Researcher: An aspartate sits on one of the target's helices, surrounded by arginines and lysines. The protein is a YARHG domain-containing protein from Nostocales, possibly just one domain of it, and the binder is a nanobody, numbered sequentially.

Target: NSLNHREFSPVRVKRNSIFARHGRRFDTPGLQKYFDSQPWYRPRYSPKEFPANLLSEIERQNVEYIAKYQDRYRRRHFKK

Starting nanobody: QVQLQESGGGLVQPGGSLRLSCAASGTSFLFYWMGWYRQAPGKERELVASIYFTGSTSYAESVEGRFTISRDNVKNTLYLQMNSLKPEDTAMYYCRDEDTESWGQGTQVTVSS

Modeller: That aspartate is the target's D71. All the complexes here are models, and the binding outcomes are predictions drawn from them.

Researcher: The first trial is S50Y, in CDR2. Is it true that variant and starting design bind about equally?

Modeller: False; predicted binding is worse. Serine hydrogen-bonds to the target's D71. Tyrosine keeps that bond and also presses against D71, so the contacts don't explain the loss.

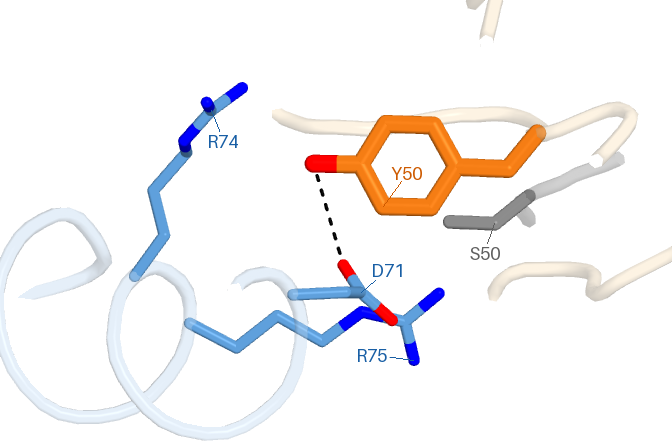
S50Y near target D71, R74 and R75, with the old side chain gray, the new one orange and target residues blue. Throughout, dashed lines are the polar contacts of just the one model drawn; the text goes by what most predictions agree on, which may be fewer bonds.

Researcher: How does Y52D, also in CDR2, fare against the starting design, still the current lead?

Modeller: Far worse in the prediction, with no reliable pose. Tyrosine lies along the target's E64, A67, K68 and D71 and hydrogen-bonds to D71. Aspartate probably covers too little helix and brings negative charge near acidic residues.

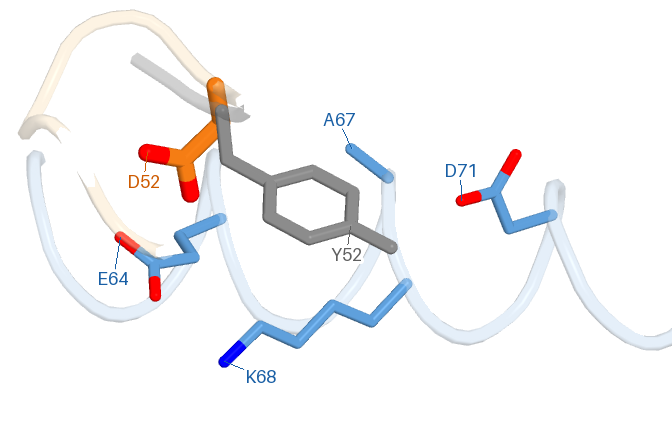
Y52D laid onto the earlier pose, with target E64, A67, K68 and D71.

Researcher: Is its neighbour F53H a gain-of-affinity mutation?

Modeller: No, predicted affinity falls sharply, and the placement becomes uncertain. Phenylalanine nestles among the target's F19, L55, R60 and V63, a largely greasy patch that may suit polar histidine poorly.

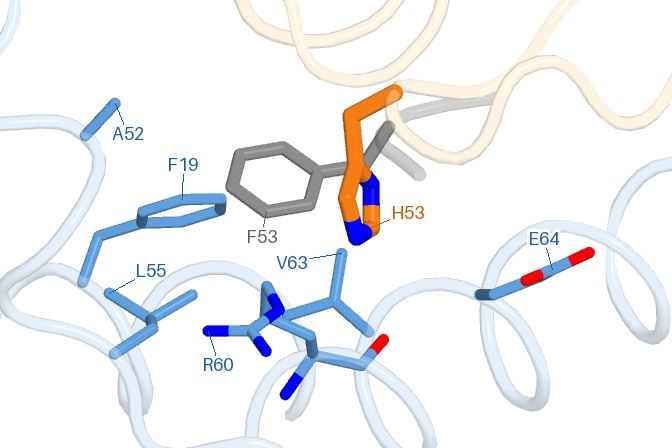
F53H with target F19, L55, R60 and V63.

Researcher: Y52T would impair recognition of the target. True?

Modeller: True, severely: the prediction yields no trustworthy complex. Threonine has a hydroxyl too, but presumably lacks the ring's reach and breadth.

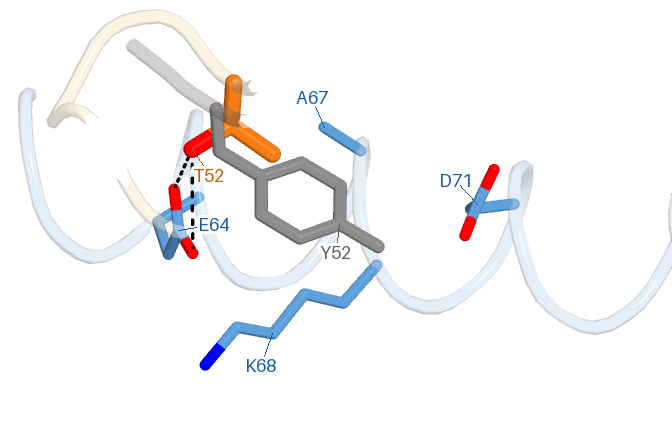
Y52T with target E64, A67, K68 and D71.

Researcher: Y52K and the current lead bind about equally. True or false?

Modeller: False; it is predicted to bind far worse, without a dependable pose. Lysine could in principle pair with the target's E64 or D71, but the results at 52 suggest that charge cannot replace tyrosine's flat ring and hydroxyl.

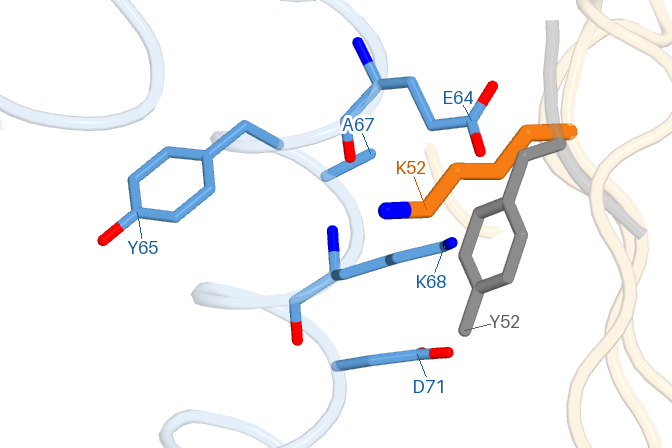
Y52K laid onto the earlier pose, with target E64, K68 and D71.

Researcher: How does T100P, in CDR3, compare?

Modeller: It is predicted to fare worse. Threonine only grazes the target's R12 and T28, and proline makes no lasting contact. The pose shifts: binder E98 gains bonds to target R12 and R15, but binder W33 loses R15, A67 and Q70. Proline's rigidity may reshape the loop.

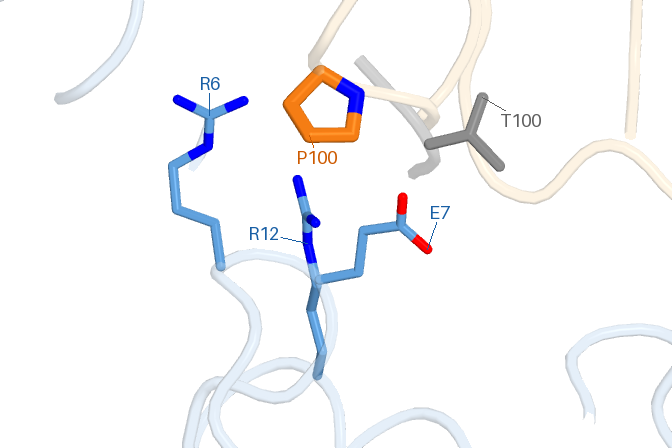
T100P with target R6, E7 and R12, the old binder laid onto the new pose.

Researcher: Does Y32S, in CDR1, gain affinity?

Modeller: No, predicted affinity is about unchanged. Tyrosine rests on the target's F19, while serine has no stable contact. Binder T54 loses target R60, but binder F31 picks up target A52, perhaps compensating.

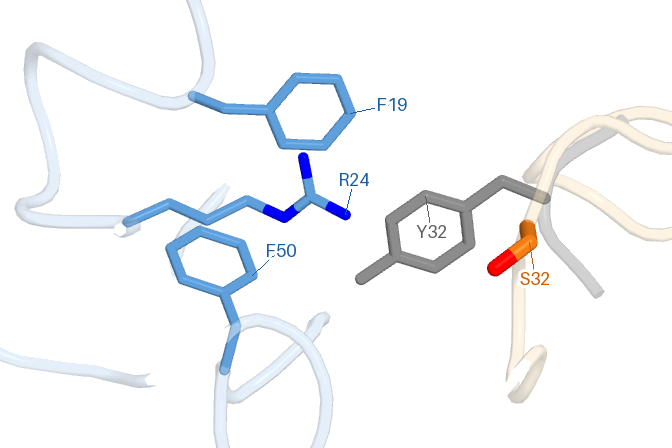
Y32S with target F19, R24 and F50.

Researcher: Would Y32V impair recognition?

Modeller: No, predicted recognition stays steady. Valine also gives up target F19, while binder F31 reaches target A52 and binder S58 hydrogen-bonds to target R75. In this lead, the ring seems dispensable.

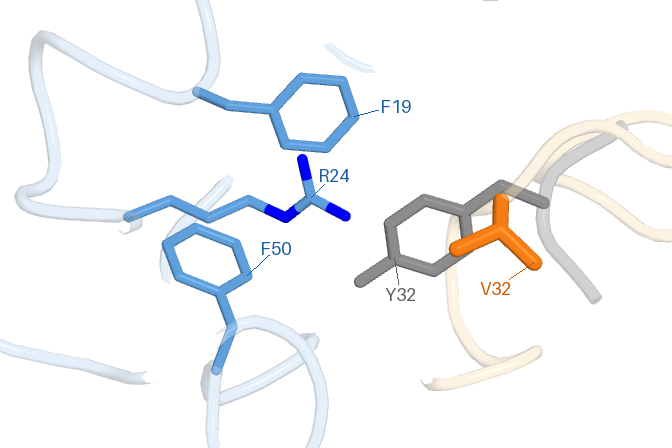
Y32V with target F19, R24 and F50.

Researcher: E101Q, in CDR3, binds about as well as the current lead. True or false?

Modeller: False; predicted binding is better, and it becomes the current lead. Glutamate sat near the target's negatively charged E7. Glutamine, similar in size but neutral, probably relieves that repulsion, and it settles against target R12.

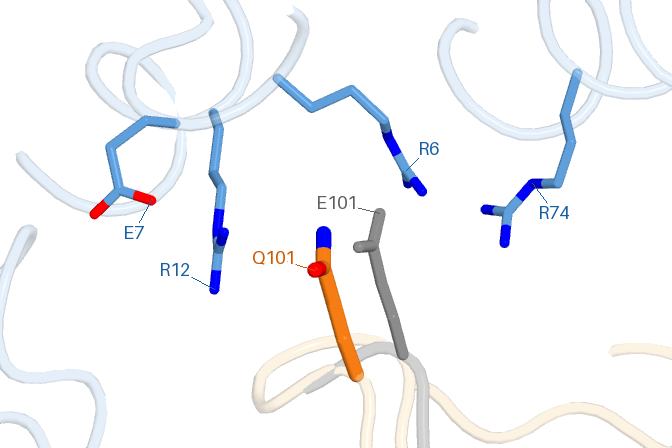
E101Q with target E7 and R12.

Researcher: How does F53L fare against that lead?

Modeller: Better, by the prediction, so it is carried forward. Phenylalanine touched the target's F19, L55 and R60; leucine touches R60 and V63, and binder S58 gains a hydrogen bond to target R75. A smaller side chain that stays nonpolar may seat more comfortably.

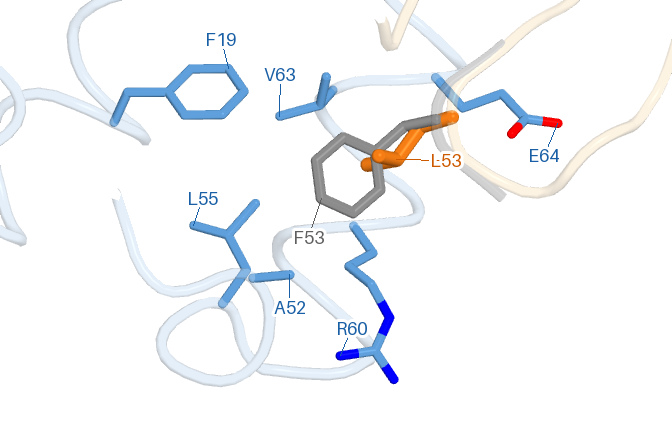
F53L with target F19, L55, R60 and V63.

Researcher: Is W33D, in CDR1, a gain-of-affinity mutation?

Modeller: No, predicted affinity drops steeply, and no convincing pose emerges. Tryptophan spans the target's R15, A67, Q70, D71 and R74, hydrogen-bonding to D71. Aspartate likely leaves that surface uncovered and may repel D71.

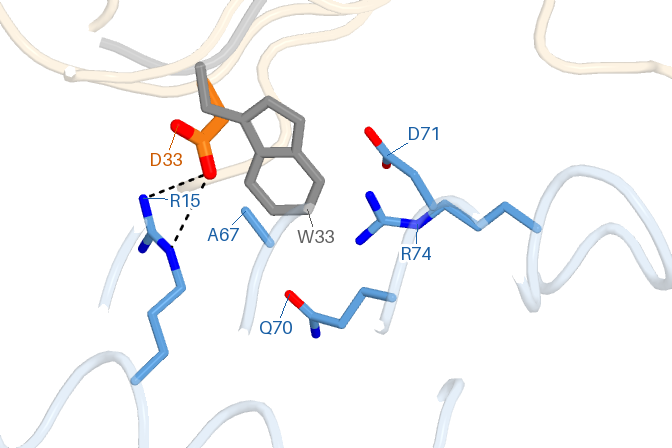
W33D with target R15, A67, Q70, D71 and R74.

Researcher: F29S, in the same loop, would impair recognition. True?

Modeller: Not true; predicted recognition improves, making this the current lead. Phenylalanine only brushed the target's P47 and K48, and serine skims R24 and P47. Binder T27 now leans on target K48, though binder S58 loses its bond to R75. Shedding a little-used ring may let CDR1 settle.

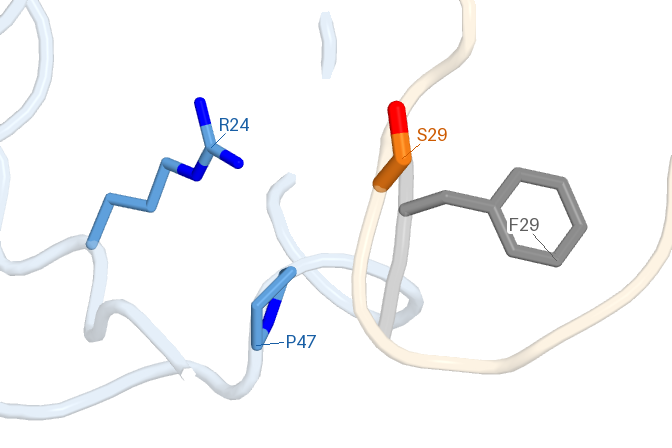
F29S with target R24 and P47.

Researcher: Next door, does L30E bind about as well as the current lead?

Modeller: No, predicted binding is far worse. Leucine fits against the target's F19, R24 and F50. In a shifted pose, glutamate forms a salt bridge with R24 and hydrogen bonds around target D27 and T28, but sits near D27's negative charge. Binder T27 loses target K48. The polar bonds apparently cannot repay the lost hydrophobic fit.

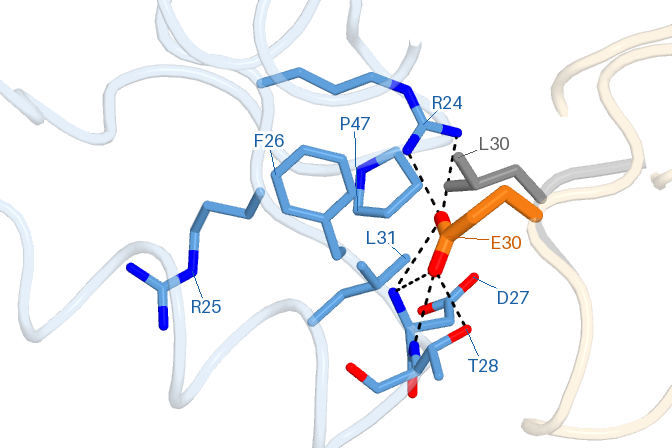
L30E with target R24, D27 and T28, the old binder laid onto the new pose.

Researcher: How does E98P, in CDR3, fare?

Modeller: Worse, in the prediction. Glutamate forms a salt bridge with the target's R74, despite lying near D71; proline hardly reaches R74. Binder D99 gains a salt bridge to target R12, but binder L30 loses target F19. Both the missing charge and a stiffer loop could contribute.

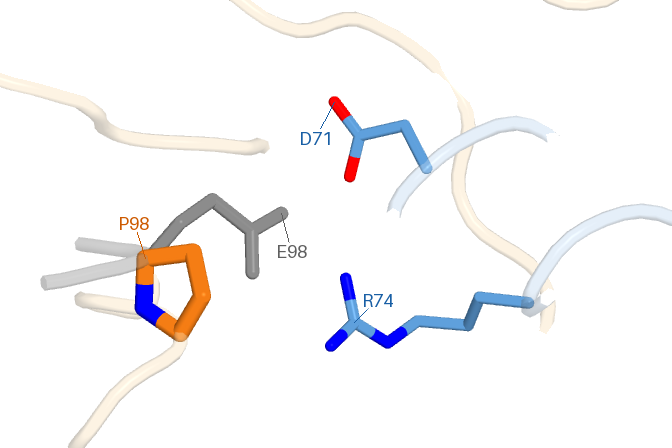
E98P with target D71 and R74.

Researcher: Does the reversal L53F gain affinity?

Modeller: No, predicted affinity falls sharply. Phenylalanine keeps leucine's contacts with target R60 and V63 and adds F19, A52 and L55. Yet binder T27 loses target K48, including their backbone hydrogen bond, and binder S28 loses target D27. The larger ring may displace CDR1.

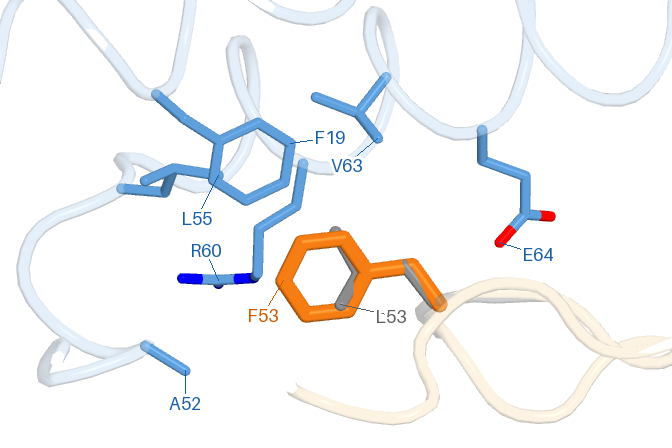
L53F with target F19, A52, L55, R60 and V63.

Researcher: Y32F would impair recognition. True?

Modeller: True, and the predicted loss is large. In this lead, tyrosine hydrogen-bonds to the target's R15 and touches F19 and V63. Phenylalanine, lacking the hydroxyl, holds no steady contact, and binder S28 takes over from T27 at target K48. Serine and valine were tolerated in the starting design, so tyrosine's value probably depends on the intervening mutations.

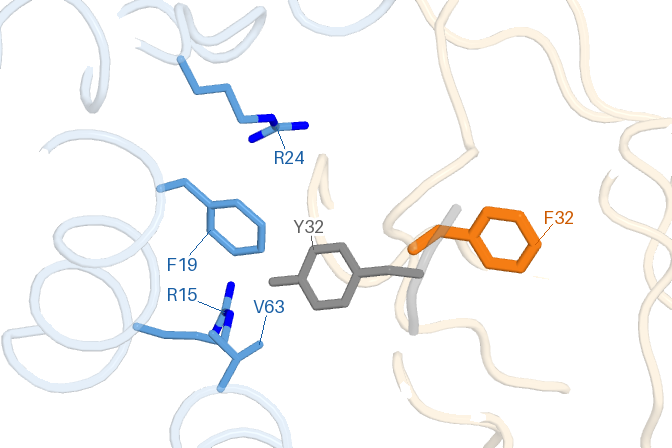
Y32F with target R15, F19 and V63.

Researcher: W33K and the current lead bind about equally. True or false?

Modeller: False; predicted binding is far worse, with no credible placement. Lysine might complement the target's D71, but R15 and R74 are close by. With either charge faring badly, tryptophan's broad ring and hydrogen bond seem to be what counts.

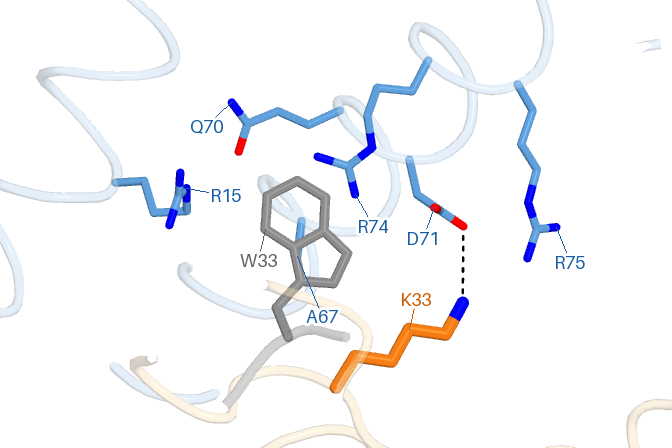
W33K with target R15, D71 and R74.

Researcher: Which design is best overall?

Modeller: The one carrying E101Q, F53L and F29S. It is predicted to bind far better than the start, with a confidently modelled interface.

Final nanobody: QVQLQESGGGLVQPGGSLRLSCAASGTSSLFYWMGWYRQAPGKERELVASIYLTGSTSYAESVEGRFTISRDNVKNTLYLQMNSLKPEDTAMYYCRDEDTQSWGQGTQVTVSS

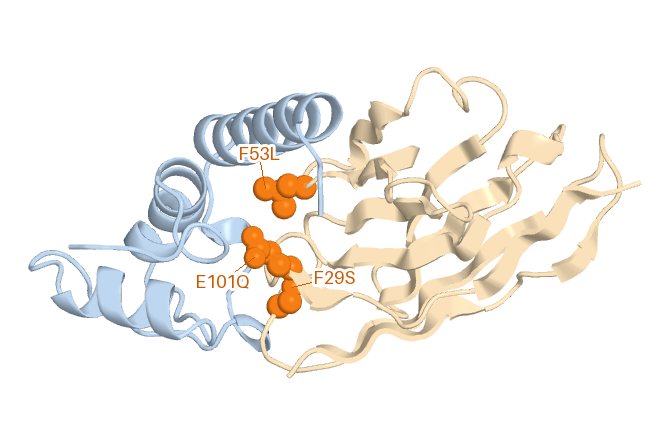
The final complex, target pale blue and binder pale orange, with side chains that differ from the start as orange spheres.

Researcher: What does this target want from a binder?

Modeller: The predictions favor large, hydrogen-bonding aromatics at binder positions 33 and 52, covering the helix around target D71. Small hydroxyl residues at 50, 54 and 56 bond to the target's D71, E64 and K68, though only 50 was varied. Leucine suits both 30, against target F19 and F50, and 53, against R60 and V63. In the final design, Y32 bonds to target R15 and E98 pairs with R74, while serine is favored at 29 and neutral glutamine at 101.

They disfavor charged replacements at 30, 33 and 52, histidine or phenylalanine at 53, tyrosine at 50, and proline at 98 or 100. Although the site is rich in arginine, added negative charge or extra contacts do not by themselves improve predicted binding.